Client: A tryptophan sits in a helix at the site on this target, a rhodanese-like domain-containing protein from Cyanophyceae, and a 64-residue minibinder lies across it.

The target sequence is MSQYADSSVLVDTQWLANHLNDPNVRIIEVDMSLEPYKNAHIPSAVFWNIFTDLLLPDLKMNWDAQAFEKLMARSGITNDTTVIAYGSYPGTGAWIFWLLKVFGHENARVLNGGYQKWKSEACPLLMRRLTLLMRSPAFKTLHFYAKLYLPITTILTHGL

The starting binder is MKEKIEYYEYDDDGDEDKLVVEDDFDKNELRMTYYSKSGEKKEMIIDKKSGAIINPFPKDLFVR

Computed backbone of the complex, before any changes:
């Protein structure tokens, strides 16, 4: 039997525009460099660099749960936080949605229409240099979450 | 068993291109398929076990 992620995990641009000040919503811009973010970004968005934050040097996905927990913590994300990602490349939001689910963070949404739709509708943007504001709620169970979702075969084959 | 998300993103011409993302638990793969209005089709695959990324949409990802 096939399963679909139902359309309730999609949010539209109006929904996100109405939640820019919601402390339980975190927006992540994901790109290959900081320059698009510095030029313009969705208000409250935190920046993730694909190469340094998501990939290993050999350009494979970084599955280190502790590294992911640190990334989430410095982004102000707890287990109860709804996360929406966007970026300059097609499918960025869905990539991060899936990544979050692999690490056990179920509270994720995908921006329908993507960043280009956000911009074409003249939704809010900030045009200033990135300053990371470390306003993080405590991570109470995230690293526990990630450990529970690590592949069993990886654990067993490494003698853990 | 698969989970699937279908949604749209604007391209540079303002057309809505379709994105289909499939999480295939049996193959342990994530497959992202892009369909342009003009009929172009691209697929990116992530092997969940190794973390390898095949045919990344941002081609510059592997040129570094």
């Amino acid at each position: 039997m096939s399963q679909y992620a139902d359309s309730s995990v999609l949010v539209d641009t109006q929904w996100l525009a109405n939640h820019l000040n919601d402390p339980n919503v975190r927006i992540i811009e994901v790109d290959m460099s900081l320059e698009p973010y510095k030029n313009a970004h969705i208000p409250s968005a935190v920046f993730w660099n694909i190469f340094t934050d998501l990939l290993l040097p050999d350009l494979k996905m970084n599955w280190d749960a502790q590294a992911f927990e640190k990334l989430m913590a410095r982004s102000g994300i707890t287990n109860d936080t709804t996360v929406i990602a966007y970026g300059s490349y097609p499918g960025t939001g869905a990539w991060i949605f899936w990544l979050l689910k692999v690490f056990g963070h179920e509270n994720a949404r995908v921006l329908n229409g993507g960043y280009q739709k956000w911009k074409s509708e003249a939704c809010p943007l900030l045009m200033r240099r990135l300053t990371l504001l470390m306003r993080s709620p405590a991570f109470k169970t995230l690293h526990f979450y990630a450990k529970l979702y690590l592949p069993i075969t990886t654990i067993l084959t490494h003698g853990l | 068993m698969k989970e699937k998300i279908e949604y749209y993103e604007y391209d540079d011409d303002g057309d809505e291109d379709k994105l289909v993302v499939e999480d295939d638990f049996d193959k342990n793969e994530l497959r992202m398929t892009y369909y342009s209005k003009s009929g172009e089709k691209k697929e990116m695959i992530i092997d969940k076990k190794s973390g390898a990324i095949i045919n990344p949409f941002p081609k510059d990802l592997f040129v570094r």

How do they meet?

Consultant: That tryptophan is target W98, which lies against binder D23, L30, I46 and K48. The binder's first strand runs past target F97 and A94 to the loop at N112 and G113, and its fifth strand pairs with the backbone of target M61. All structures and outcomes here come from computational prediction, with none measured at the bench.

Client: The first trial mutates the binder with Y10W/P58L. How does it fare?

Consultant: Predicted affinity falls. Binder Y10, in the first strand, has a backbone hydrogen bond with target G113 and rests against Q116, K117 and S120; tryptophan keeps only K117 and S120. Leucine at loop position 58 trades target Y89 for W95, and the binder shifts. Either mutation could be responsible, and the start remains the running best.

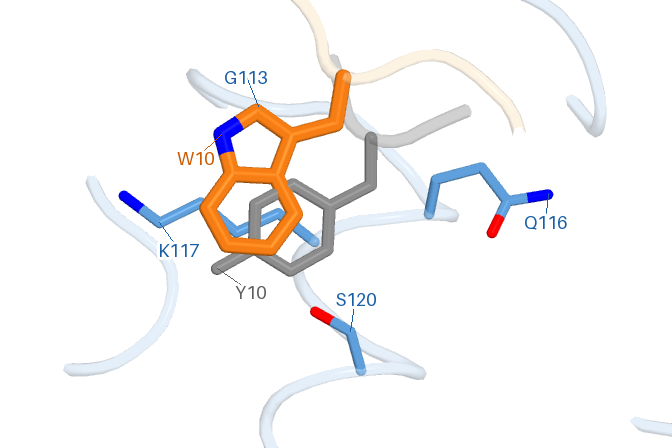
Y10W beside target G113, Q116, K117 and S120, with the old side chain gray, the new one orange and target residues blue. Throughout, dashed lines are the polar contacts of just the one model drawn; the text follows the consensus of the predictions, so the two can differ.

Client: What about Y7A/I46R/L61F?

Consultant: It underperforms badly in silico, with no reliable placement on the target. Binder Y7 lies against target L10, A94, V110 and N112, and I46, in the fourth strand, meets M61, W95 and W98. Loop residue L61 only grazes the target. Removing a ring and pushing a charge among greasy side chains could both be costly.

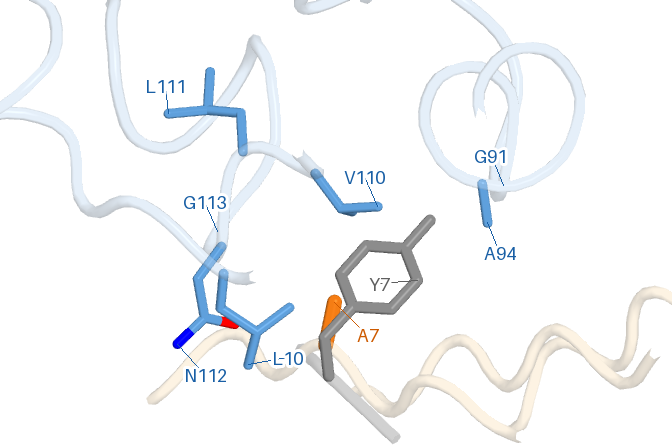
Y7A laid onto the earlier pose, near target L10, A94, V110 and N112.

Client: And I5E/K48Y/G51Q?

Consultant: Predicted affinity falls sharply, and the binding mode is uncertain. Glutamate puts a charge where binder I5 touches target F97. Binder K48 and G51 make backbone hydrogen bonds with target W63 and M61, respectively, which bulkier side chains might disturb. The three effects cannot be separated.

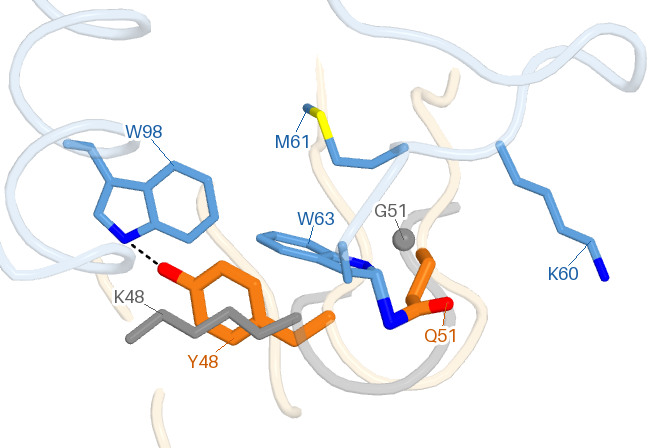
K48Y and G51Q with target K60, M61, W63 and W98.

Client: What does R64P do alone?

Consultant: Predicted affinity is essentially unchanged. The binder's terminal arginine touches target F51, whereas proline finds no lasting partner, and binder L61 picks up target I50. The arginine contact seems dispensable. The start is still the running best.

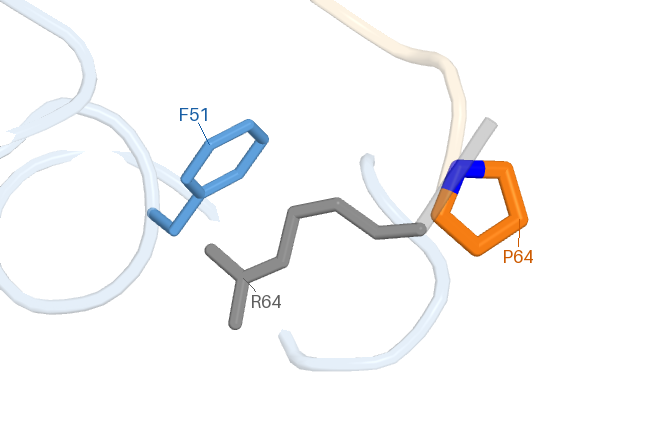
R64P near target F51.

Client: How about M1F/K48E/R64M?

Consultant: This one underperforms by a wide margin in silico and has no dependable pose. Binder M1 hardly meets the target, and R64 has just proved replaceable. Suspicion therefore falls on reversing the charge of K48, which leans on target W98, since an aromatic ring generally suits lysine better than glutamate. That remains an inference.

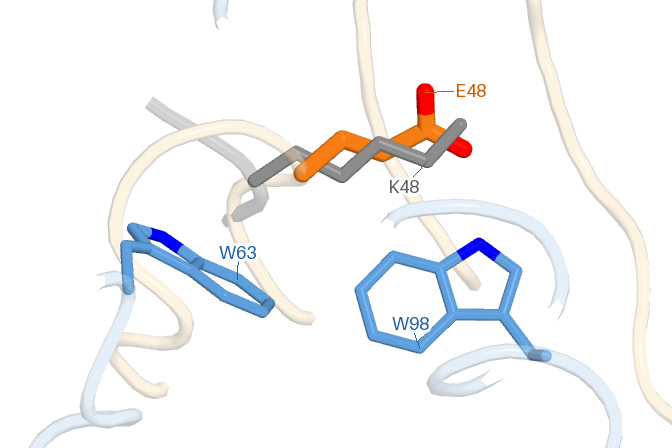
K48E laid onto the earlier pose, beside target W63 and W98.

Client: What happens with M32I/P58M?

Consultant: Predicted affinity rises, making this the running best. In the binder's third strand, position 32 moves from touching target G91 to touching W95. Methionine at 58 keeps proline's contact with target Y89 and also reaches W95, although binder E9 loses target P90. Fuller nonpolar cover of W95 plausibly helps, with the credit belonging to the pair.

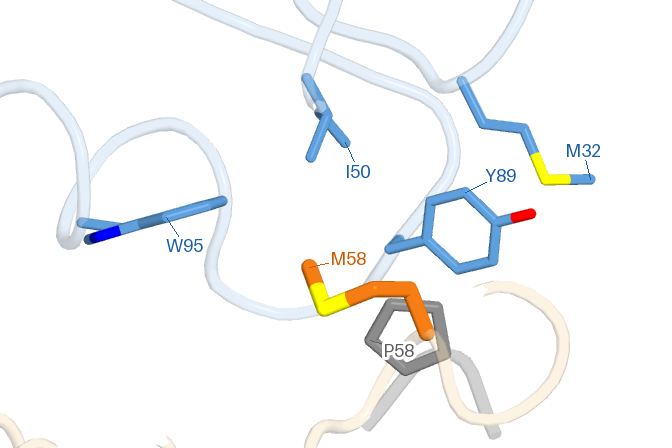
P58M among target M32, I50, Y89 and W95.

Client: On that background, what about V21L/S50E?

Consultant: Predicted affinity drops steeply, leaving no trustworthy pose. Binder V21, in the second strand, sits against target A94, while loop residue S50 brushes target K60 and W63. These modest contacts do not explain so large a loss.

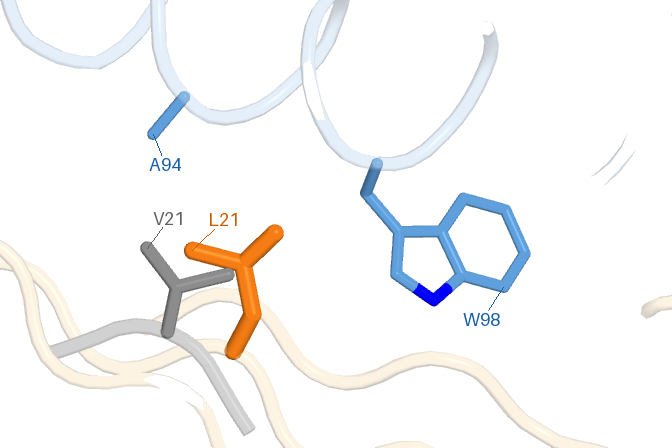
V21L beside target A94 and W98.

Client: And E9L/V21L?

Consultant: It also underperforms heavily in silico, without a settled placement. Binder E9 hydrogen-bonds to the backbone of target G91 and lies against G113. A leucine side chain cannot make that bond, though V21L, shared with the previous trial, is also a suspect at this point.

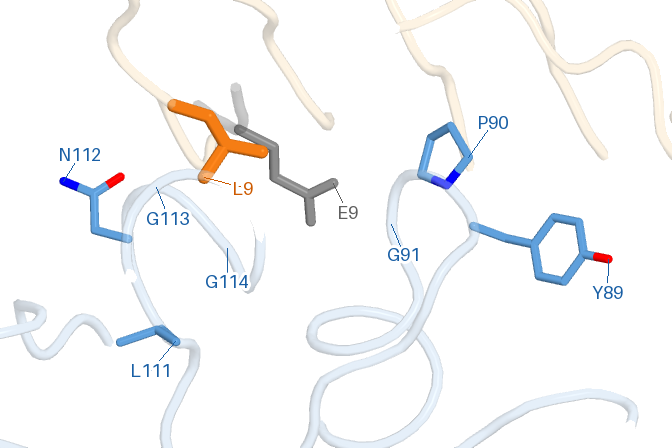
E9L laid onto the earlier pose, near target P90, G91, G113 and G114.

Client: What comes of Y10W/D12L?

Consultant: Predicted affinity holds about level, so the running best stays. Tryptophan only skims target G113 and K117, and leucine gives up binder D12's hydrogen bond to target Q116. The binder shifts: its I5 and Y7 lose contacts, while its I32 gains target Y89 and G91. Those gains may offset the losses.

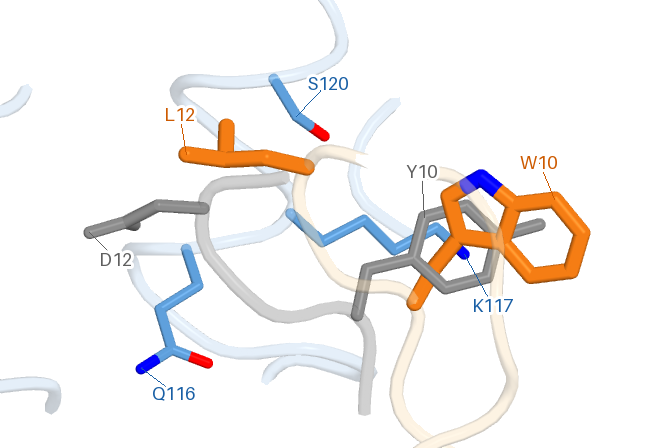
Y10W and D12L near target Q116, K117 and S120, with the old binder laid onto the new pose.

Client: How does E9L/Y10E/S50Q do?

Consultant: There is a large fall in predicted affinity, and the pose is unresolved. The side-chain bond from binder E9 to target G91 is again impossible, Y10 loses the ring that rests along target Q116 and K117, and the peripheral S50 grows. E9L is a recurring suspect, but it has company here too.

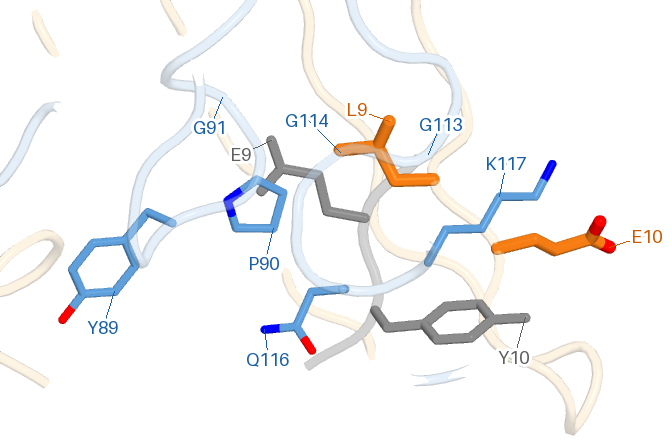
E9L and Y10E near target G91, G113, Q116 and K117.

Client: What about V21L/A52K/L61I?

Consultant: It outperforms the running best in silico and takes its place. Where binder V21 meets only target A94, leucine also reaches F97 and W98, and binder I32 gains A94. Position 52 barely reaches target K60 either way, and isoleucine at 61 keeps target F51 but loses target M32. Better filling beside the aromatic rings is a plausible, unisolated cause. V21L is evidently tolerable here, which points toward its partners in the earlier losses.

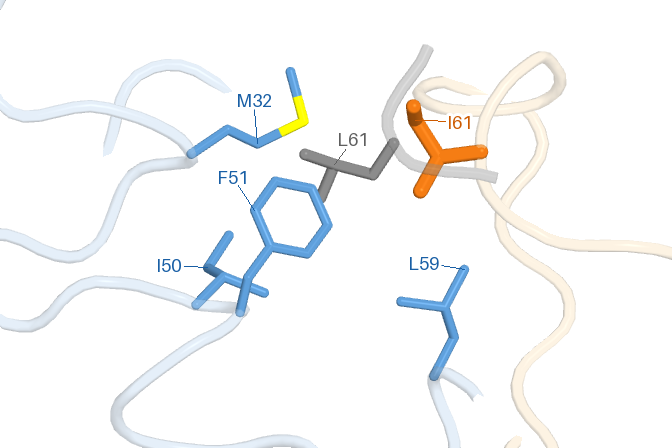
L61I with target M32, I50, F51 and L59.

Client: And D17N by itself?

Consultant: Predicted affinity hardly moves, and the mutation is not kept. Neither side chain at this second-strand position engages the target consistently. Binder Y8 loses some contacts with target N112, G113 and K117, at no apparent cost.

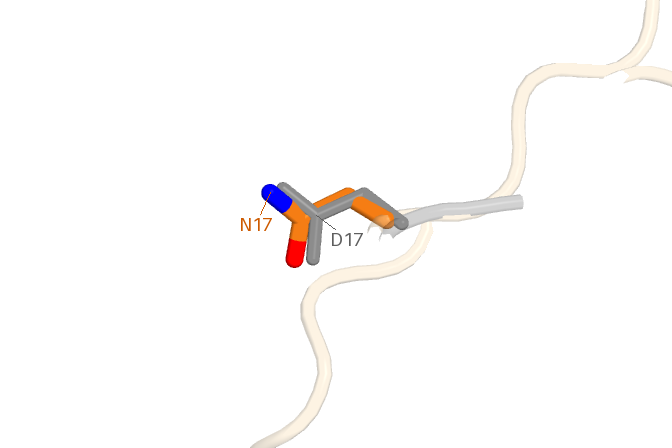
D17N, with no target residue close enough to be drawn.

Client: What does Y10L do?

Consultant: It performs on a par with the running best in silico, so tyrosine stays. Leucine preserves the backbone bond with target G113 and the contacts with Q116 and K117, giving up S120. Binder position 10 apparently does not need an aromatic ring.

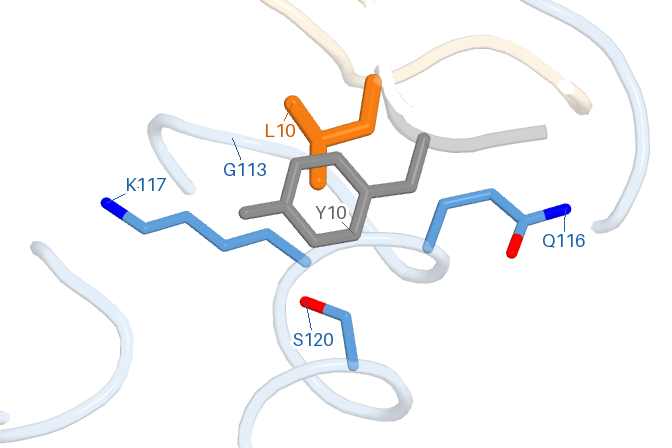
Y10L with target G113, Q116, K117 and S120.

Client: How about E9Y/L30F?

Consultant: Predicted affinity falls a long way. Tyrosine lies against target P90, G113 and G114 and bonds to the G113 backbone, but the bond to G91 is gone. Phenylalanine at 30, like leucine, meets target W98. The binder shifts, its Y7 losing target A94 and N112 and its Y8 losing a backbone bond to N112. Either larger ring might be displacing the first strand.

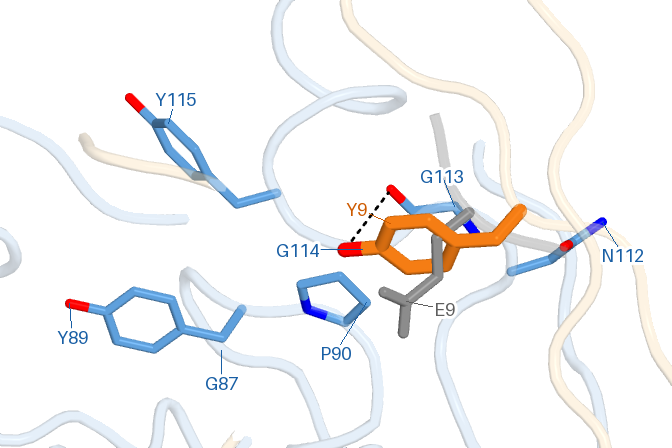
E9Y near target P90, N112, G113 and G114.

Client: And E9I/F57M?

Consultant: In silico it underperforms severely, with no credible docking. Isoleucine cannot supply the side-chain hydrogen bond to target G91, and methionine removes the binder loop ring that rests on target P90. Both mutations affect the same target loop, so either may matter.

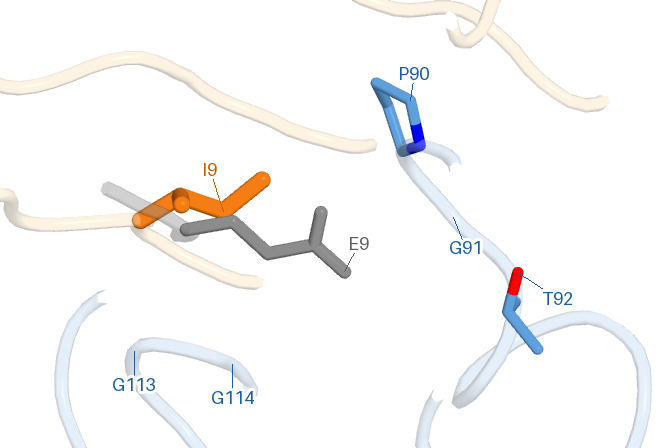
E9I laid onto the earlier pose, near target P90, G91, T92 and G113.

Client: What about E3M?

Consultant: Predicted affinity rises, and this becomes the running best. Binder E3, early in the first strand, has no persistent target contact, whereas methionine lies against target F97 and K101. A flexible nonpolar chain likely suits both the ring and the lysine's hydrocarbon stem. Binder Y8 sheds some contacts, as with D17N, but this single mutation earns the credit.

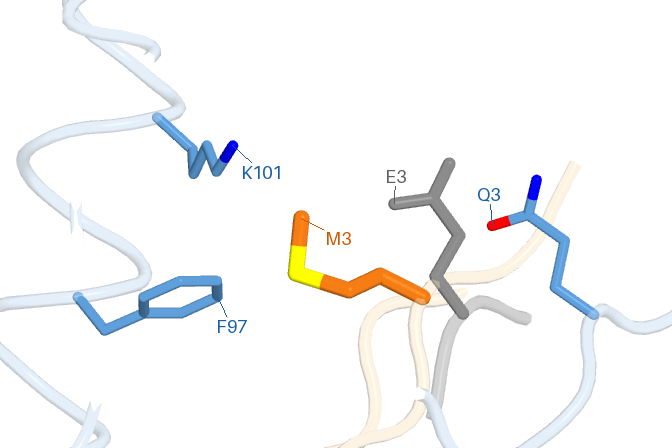
E3M beside target Q3, F97 and K101.

Client: How does Y7F/E9P fare?

Consultant: Predicted affinity plunges, and no pose is convincing. Binder Y7 now hydrogen-bonds to the backbone of target A94, and phenylalanine lacks its hydroxyl. Proline removes the carboxylate that reaches target G91 and may also distort the strand. Their shares of the loss are unknown.

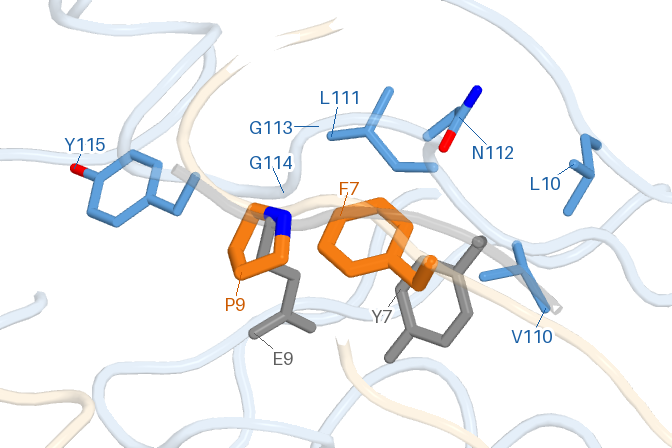
Y7F and E9P laid onto the earlier pose, near target L10, V110, N112 and G113.

Client: And D12E/L19I/V63K?

Consultant: Predicted affinity stays much the same, so none is carried forward. Glutamate at 12 loses the hydrogen bond to target Q116 and merely grazes it. Position 19 exchanges light contact with target P90 and G91 for light contact with G91 and A94, and position 63 has no stable partner before or after.

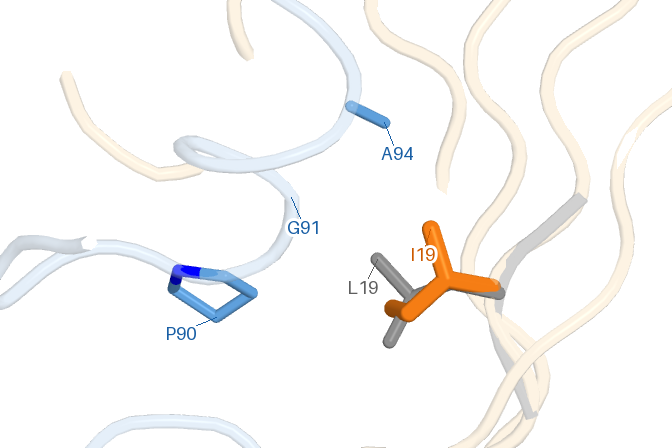
L19I near target P90, G91 and A94.

Client: Which design is best overall?

Consultant: The one carrying E3M/V21L/M32I/A52K/P58M/L61I. It far outperforms the start in silico, and its interface is confidently predicted.

Its sequence is MKMKIEYYEYDDDGDEDKLVLEDDFDKNELRITYYSKSGEKKEMIIDKKSGKIINPFMKDIFVR

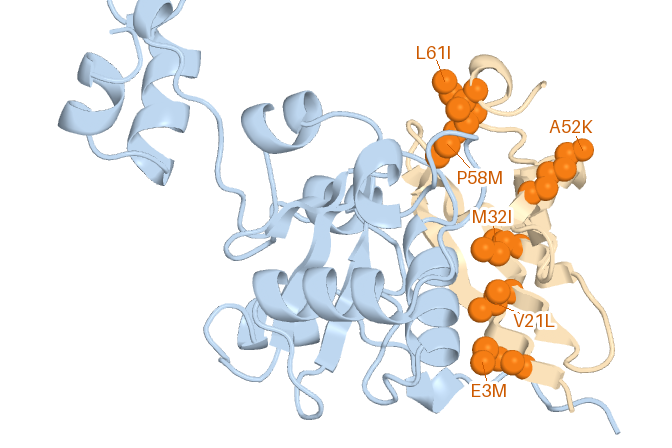
The whole final complex, with the target pale blue, the binder pale orange and the side chains that differ from the start as orange spheres.

Client: So what does this target want from a binder?

Consultant: The predictions favor nonpolar side chains over target A94, W95, F97 and W98, supplied by binder M3, I5, L21, L30, I32, M44 and I46. Around them, binder F57 meets target P90, M58 meets Y89 and I61 meets F51. Of the mutations kept, only E3M shows its benefit alone.

They also favor keeping the hydrogen bonds to the target's backbone: from the side chains of binder Y7 and E9 to target A94 and G91, and from the backbones of binder Y8, Y10, K48 and G51 to target N112, G113, W63 and M61. Binder positions 10, 12, 17, 19, 63 and 64 tolerate at least some substitution.

Above all, they argue against replacing binder E9, since every variant lacking it falls far in predicted affinity, although always alongside other mutations. With the same caveat, avoid trimming Y7, replacing K48, or putting charges at 5 and 46, where the target offers hydrophobic rings.